Q: What is the tyrosine in the middle of this site part of?

A: It lies on a strand of the target, large ribosomal subunit protein uL18, beside a phenylalanine and ringed by arginines. The binder is an 82-residue helical minibinder. Every structure and binding effect described here is computed, not measured.

Q: Here is the target: MEPAAKKAQMRKRRHRRVRKRLEGTPERPRLCVFRSNRHIYAQVIDDWNRRTLASCSSLSRELRDELAHGRSVESAARVGEVLARKCIESGITAVVFDRAGYKYHGRVKALAEAARAQFAEAGVQGF

And the starting binder, our first reference: MKKEKKELLERFKKRVEEAEKKSGDSEDLLAAAWEFMNEMAKKNGEDFSDLGEDMRELVRQMDNGEEINAEKLVKYFKKKLQ

Backbone model:
């Protein structure tokens, strides 16, 4: 299957989901994840204002020198931890988690659990 | 295209061309694309709210052995910003 055809299919599926699924608001923005073979990425999105409020990845400067590589469960946990900390520092205390079609395991789970733990440690709602 | 978008795109173009010359590693180009898209989303209010979708597609192309180079990335974002 051509990559372009698969991209078009993925975009159509996500378009329908945005109309029927979780929506990030200014008060409870959407924490969305995606991953490559070598890295994991996450962003916190205000869908109402179409803004990314915070982001982090295993490629981020704050993590790049710390991590041996970006494909491990530990790297994903660090991304989740740092992202949640950025949220808390910016006054974002509640999010809705969007696994973006990935199964909740491995790196996706590690990122989510680490972020949740950071929110809990700060005494805020989280997700 | 607004002046702010054009300036950001020019900075992005220089960054990816330098990264390509130094390393040629597609992951370095993806990193530049990630930073560019986040900067665009924060500063200009442009609809990069689905940043993960665009990054996921670029990563998928790389994982499938398709060539990702500075020229293709600049064309991609120039078209997207029109």
């Amino acid at each position: 299957m051509e990559p372009a055809a698969k991209k078009a299919q993925m975009r159509k599926r996500r378009h329908r989901r945005v109309r029927k699924r979780l929506e990030g608001t200014p008060e409870r923005p959407r924490l969305c994840v995606f991953r490559s073979n070598r890295h994991i990425y996450a962003q916190v999105i205000d869908d109402w204002n179409r803004r990314t409020l915070a982001s982090c990845s295993s490629l981020s400067r704050e993590l790049r020198d710390e991590l041996a590589h970006g494909r491990s469960v530990e790297s994903a946990a660090r991304v989740g931890e740092v992202l949640a900390r950025k949220c808390i520092e910016s006054g974002i205390t509640a999010v809705v988690f969007d696994r973006a079609g990935y199964k909740y395991h491995g790196r996706v789970k590690a990122l989510a659990e680490a972020a949740r733990a950071q929110f809990a440690e700060a005494g805020v709602q989280g997700f | 295209m607004k002046k702010e978008k054009k300036e950001l795109l020019e900075r992005f173009k220089k960054r990816v061309e330098e990264a390509e010359k130094k390393s040629g590693d597609s992951e370095d180009l993806l990193a530049a694309a990630w930073e560019f898209m986040n900067e665009m989303a924060k500063k200009n209010g442009e609809d990069f709210s689905d940043l993960g979708e665009d990054m996921r597609e670029l990563v998928r192309q790389m994982d499938n052995g398709e060539e990702i180079n500075a020229e293709k990335l600049v064309k991609y974002f120039k078209k997207k910003l029109q």

What do Leu51Tyr and Asp63Ser do to the binder?

A: Computed binding stays about level, so the reference stands. Tyrosine rests on target Gln43 as the loop leucine did, while serine gives up the aspartate's contact with target Asn37.

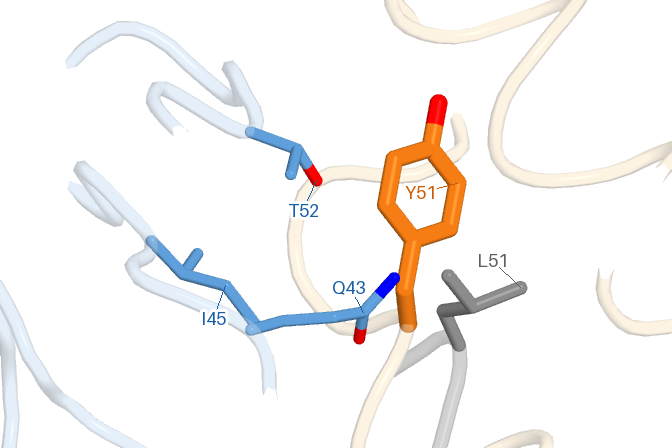
Leu51Tyr near target Gln43, Ile45 and Thr52, with the old side chain gray, the new orange and target residues blue. These views use one predicted model apiece and draw its polar contacts as dashes; the discussion ignores those that don't recur across predictions.

Q: What about Gly45Tyr with Glu46Ile?

A: Computed binding goes down, and no reliable pose emerges. Gly45 had no steady target contact and Glu46 only grazed target Arg50, so this binder loop may dislike bulky, greasy replacements.

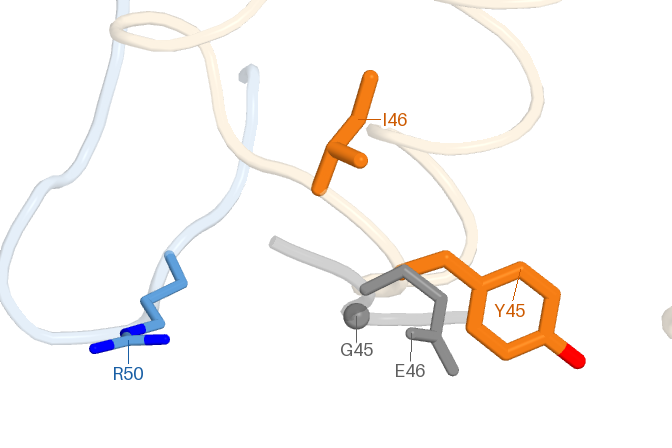
Gly45Tyr and Glu46Ile laid onto the earlier pose, near target Arg50.

Q: And Leu51Pro?

A: This variant is superior by the score and becomes the reference. Proline touches target Gln43 less than leucine did, the pose shifts, and binder Glu27 stops packing against target Arg38. The contacts don't explain the gain; proline may stiffen the loop usefully.

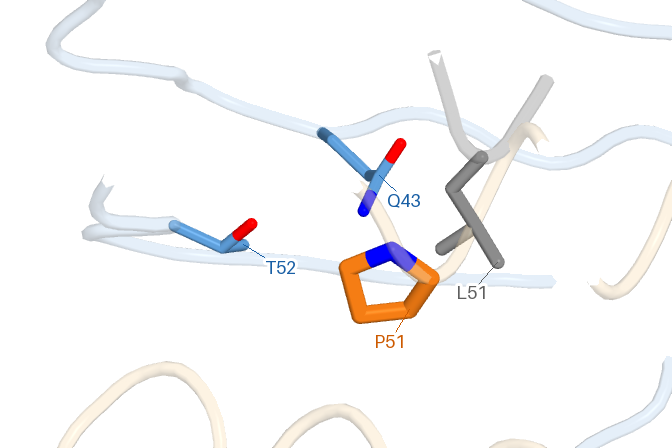
Leu51Pro beside target Gln43 and Thr52.

Q: How do Arg15Trp and Gly52Ser fare?

A: Computed binding goes up, and both are kept. Position 15 has no steady target contact either way. Ser52 brushes target Phe34 as well as Gln43, which glycine already grazed. In the shifted pose, binder Asp25 forms a salt bridge with target Arg38, and binder Glu27 hydrogen-bonds to target Ser36 and Tyr41. Those bonds may help, but neither change can be credited alone.

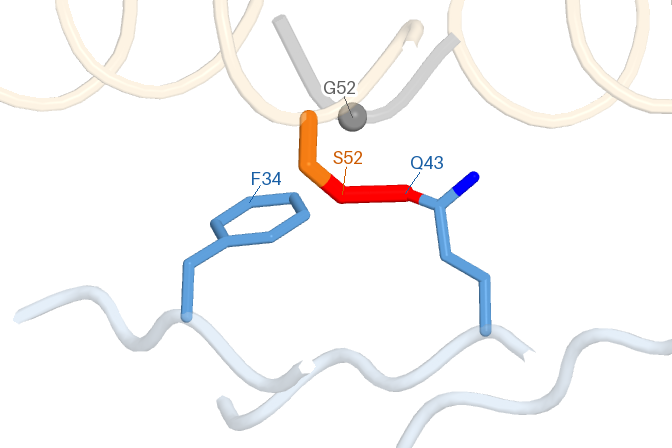
Gly52Ser beside target Phe34 and Gln43.

Q: What follows from Glu27Pro with Asp50Leu?

A: Computed binding falls steeply, with no dependable pose. Glu27 made those two hydrogen bonds, and Asp50 had a salt bridge to target Arg30. Neither new side chain can do such work, and proline may also distort the second helix.

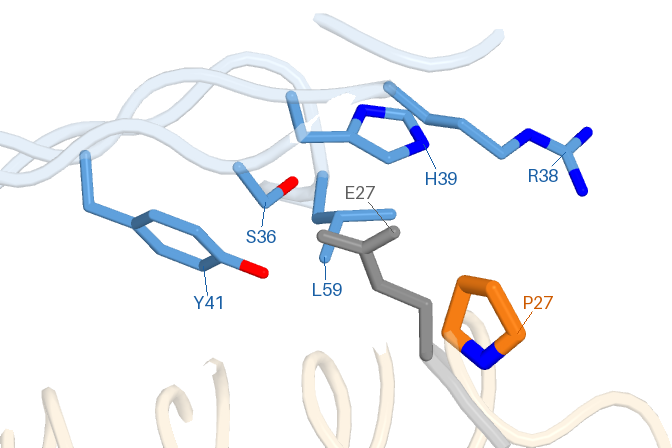
Glu27Pro among target Ser36, Arg38, His39, Tyr41 and Leu59.

Q: Glu46Leu with Asp63Gln?

A: By the score, the pair is far inferior. Leu46 skims target Arg50 as glutamate did. Asp63 lay against target Ser36 and Asn37, bonding to the latter's backbone; the longer glutamine keeps only a hydrogen bond to Asn37. Binder Glu27 also leaves target His39 and Tyr41 for Arg38 and the nearby backbone, which may be part of the cost.

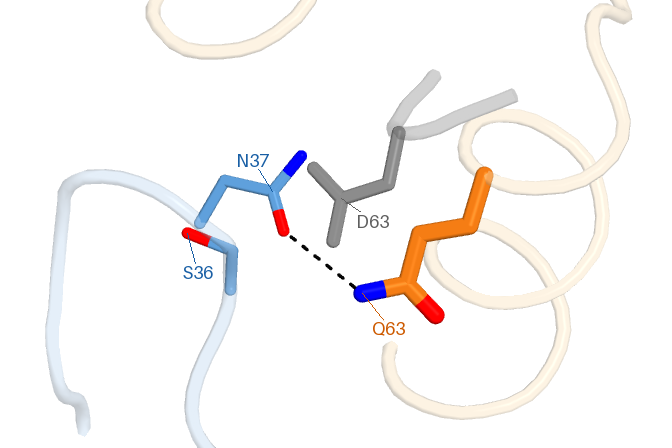
Asp63Gln beside target Ser36 and Asn37.

Q: What does Arg56Asn do?

A: It sends computed binding sharply down. Both residues pack against target Phe34 from the third helix, but arginine's long chain can probably cover more of the ring. Binder Glu27 also loses its packing on target Tyr41, although binder Asp63 gains a bond to target Asn37.

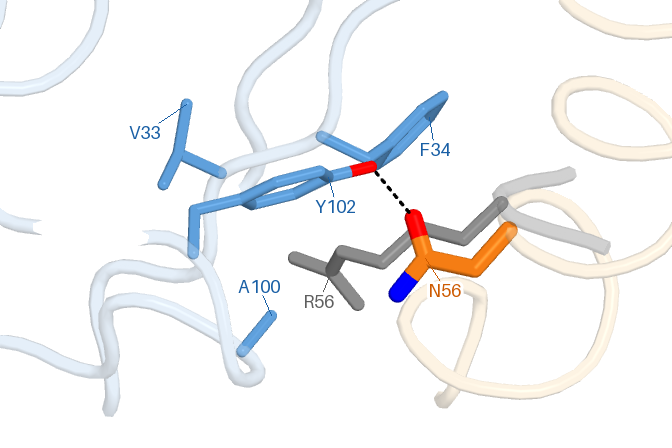
Arg56Asn near target Val33, Phe34, Ala100 and Tyr102, with the old binder laid onto the new pose.

Q: And Lys42Glu together with Ser49Pro?

A: That variant is far inferior by the score and has no trustworthy pose. Lys42 made a backbone hydrogen bond with target Arg51, and Ser49 lightly touched target Ile45 and Arg50. Either the reversed charge or a constrained loop could be responsible.

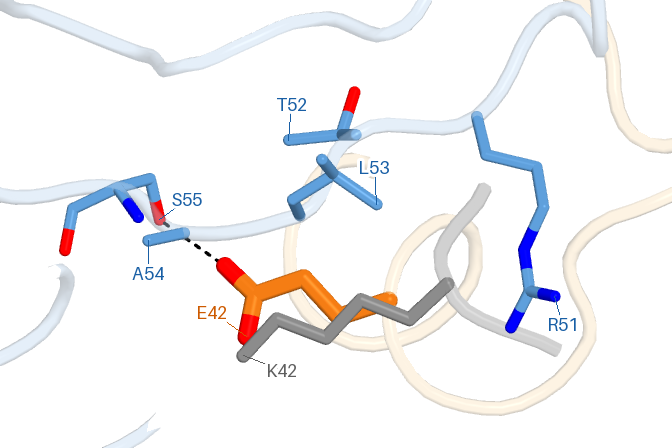
Lys42Glu near target Arg51, Thr52, Leu53, Ala54 and Ser55.

Q: How about Lys2Ser and Ala31Gln?

A: Up goes computed binding, making this the reference. Position 2 stays clear of the target. Gln31 keeps alanine's packing on target Leu59 and reaches far enough to hydrogen-bond to target Ser57, while binder Glu27 now meets that leucine too. Glutamine is the likelier contributor, though it is not tested alone.

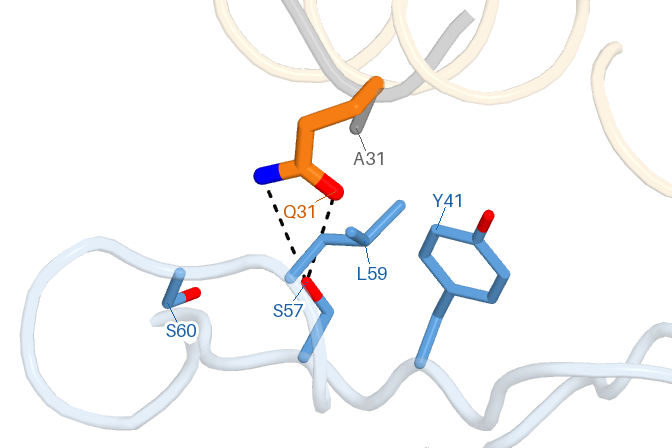
Ala31Gln among target Tyr41, Ser57, Leu59 and Ser60.

Q: What happens with Trp34His and Ala41Ser?

A: Computed binding drops a long way. Binder Trp34 spread over target Phe34, Tyr41, Ala42, Ser55, Cys56 and Ser57; histidine reaches only Tyr41 and Gln43. Binder Ala41 already packed on and bonded to target Thr52, and serine adds bonding to target Arg50's backbone, but the pair still loses.

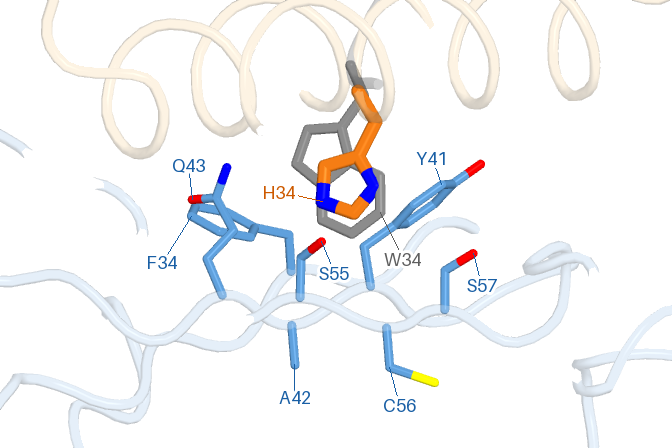
Trp34His among target Phe34, Tyr41, Ala42, Gln43, Ser55, Cys56 and Ser57.

Q: And Trp34His with Ser49Pro?

A: The result is far inferior by the score, without a credible pose. The changes remove the broad tryptophan ring and the serine that rested on target Arg50. Both variants containing Pro49 lack a settled pose, though each carries another change.

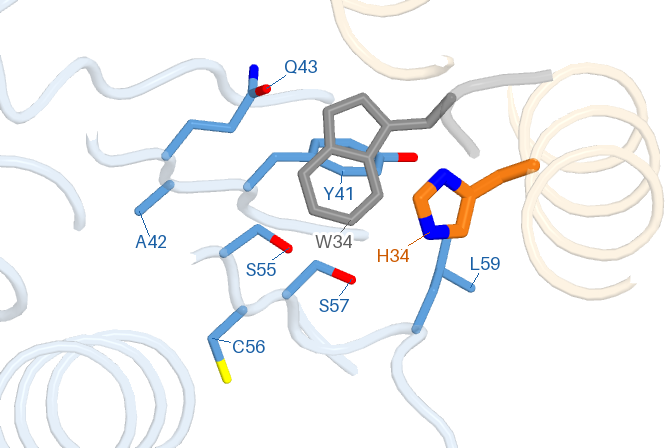
Trp34His near target Tyr41, Ala42, Gln43, Ser55, Cys56, Ser57 and Leu59.

Q: What about Trp34His by itself?

A: Computed binding again goes far down. Histidine keeps target Phe34 and Tyr41 but loses Ala42 and the stretch from Ser55 to Cys56 and Ser57, and binder Ser49 leaves target Arg50. This isolates the change: the smaller, more polar ring apparently cannot span the strands as tryptophan does.

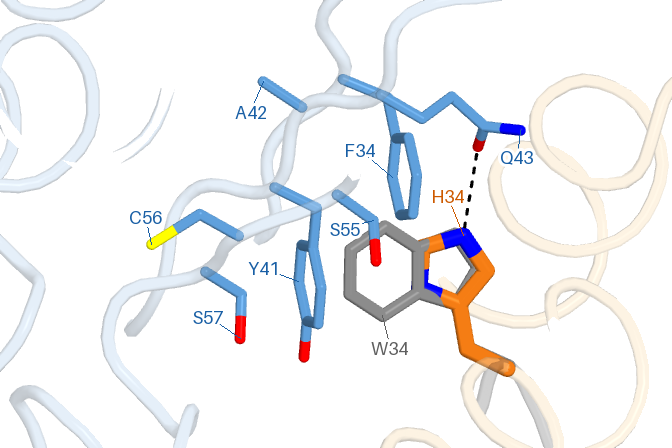
Trp34His against target Phe34, Tyr41, Ala42, Gln43, Ser55, Cys56 and Ser57.

Q: What do Ala41Ser and Asp63Asn give?

A: A variant superior by the score, which takes over as the reference. Ser41 trades alanine's packing on target Thr52 for bonding to the backbones of both target Arg50 and Thr52. Asn63 keeps aspartate's bond to target Asn37's backbone and adds target Arg35's, plausibly because an amide can donate hydrogen bonds as well as accept them. Binder Asn38 gains a bond to target Thr52.

The pair wins even though binder Trp34 leaves target Phe34, and binder Asp50 loses target Arg30 and nears the like-charged target Asp47. How the credit divides is unknown.

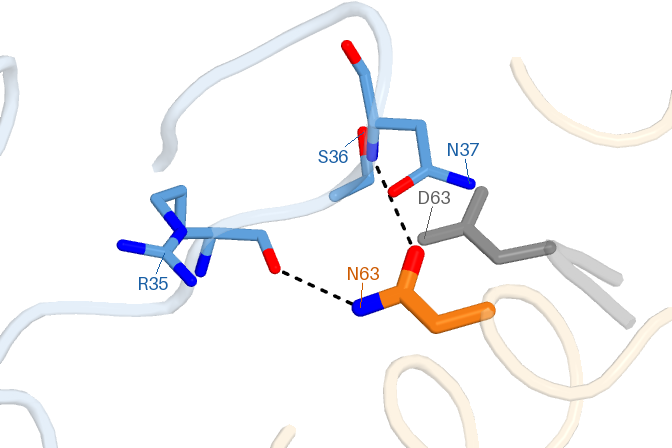
Asp63Asn beside target Arg35, Ser36 and Asn37.

Q: How does Trp34His with Lys42Ser compare?

A: Computed binding is much lower. In a different pose, histidine touches only target Tyr41 and Leu59, losing tryptophan's wide footprint and its hydrogen bond to target Gln43. Ser42 lacks lysine's backbone bond with target Arg51.

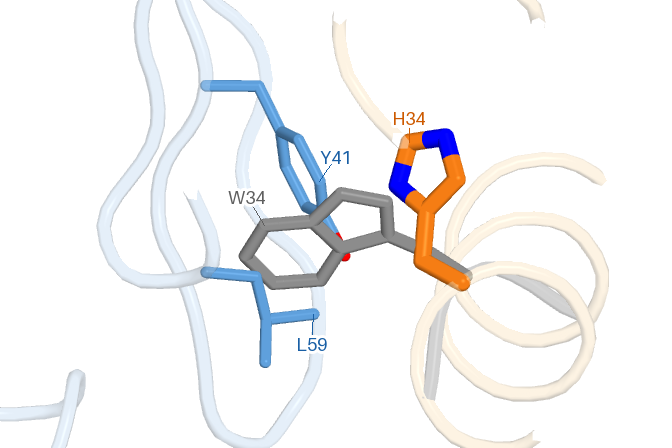
Trp34His near target Tyr41 and Leu59, with the old binder laid onto the new pose.

Q: And Lys42Pro with Ser52Ala?

A: The score rates it inferior. Pro42 loses the bond with target Arg51 and merely brushes target Asn49 and Arg50. Ala52 settles on target Phe34, where serine lightly touched several residues. Binder Ser41, Ser49 and Asp50 each lose a contact, suggesting that proline disturbs the helix end and the following loop.

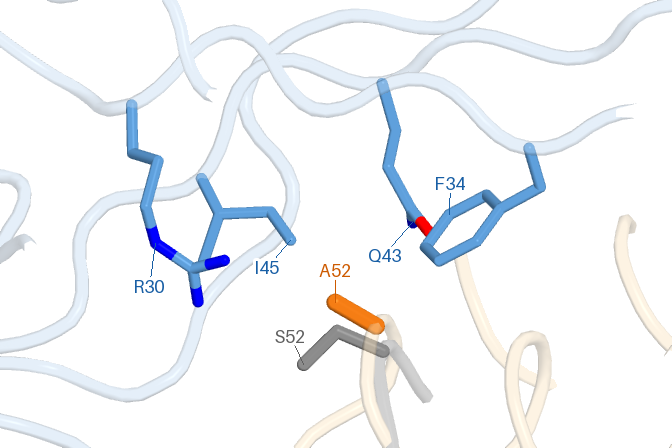
Ser52Ala near target Arg30, Phe34, Gln43 and Ile45, with the old binder laid onto the new pose.

Q: What comes of Trp34His with Asp50Ser?

A: Computed binding goes down heavily, and the pose is uncertain. Asp50 packed on target Ile45 and Arg50 and bonded backbone to backbone with the latter. Serine would remove the like charge near target Asp47, but any benefit is hidden in a variant that also lacks the tryptophan.

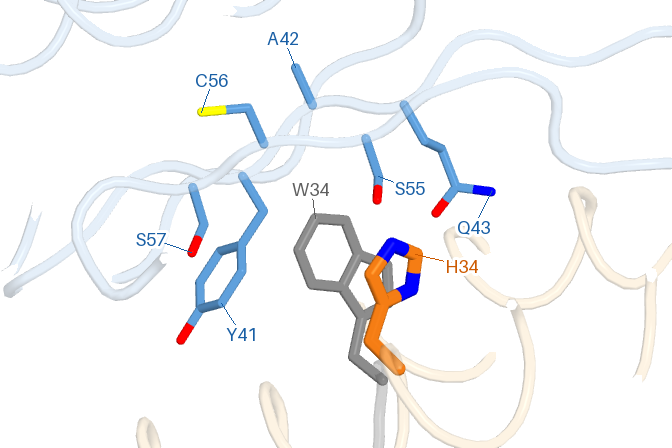
Trp34His laid onto the earlier pose, near target Tyr41, Ala42, Gln43, Ser55, Cys56 and Ser57.

Q: Which design is best overall?

A: The one carrying Lys2Ser, Arg15Trp, Ala31Gln, Ala41Ser, Leu51Pro, Gly52Ser and Asp63Asn. It is far superior to the start by the score, and its interface is predicted with confidence.

Its sequence is: MSKEKKELLERFKKWVEEAEKKSGDSEDLLQAAWEFMNEMSKKNGEDFSDPSEDMRELVRQMNNGEEINAEKLVKYFKKKLQ

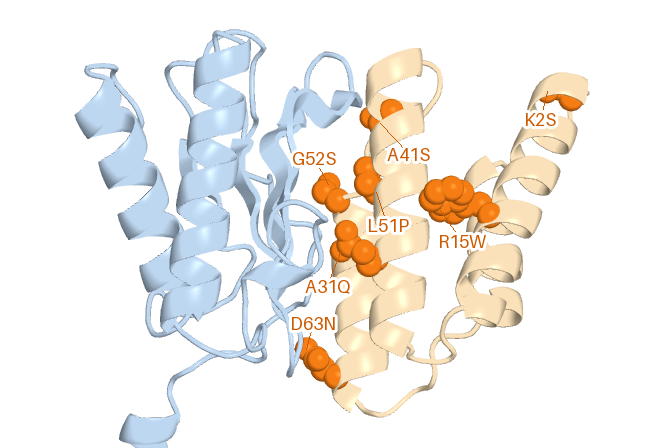
The final complex, target pale blue and binder pale orange, with side chains that differ from the start as orange spheres.

Q: So what does this target want from a binder?

A: The predictions favor a broad aromatic ring at binder position 34, with tryptophan covering target Tyr41 and Ser55 through Ser57. They also favor a long side chain, arginine, at 56 against target Phe34, where binder Met55 packs too, and proline at 51 in the loop.

Around that core, the favored designs are polar, though the evidence comes from paired changes. Binder Asp25 and Glu27 meet target Arg38, with Glu27 also bonding to target Ser36 and Tyr41. Binder Gln31 reaches target Ser57, and the short binder Ser41 and Asn63 bond to exposed target backbone.

The clearest things to avoid are histidine at 34 and asparagine at 56. Less certainly, the predictions disfavor proline at 27 or 49, greasy residues at 45, 46 or 50, and replacing binder Lys42.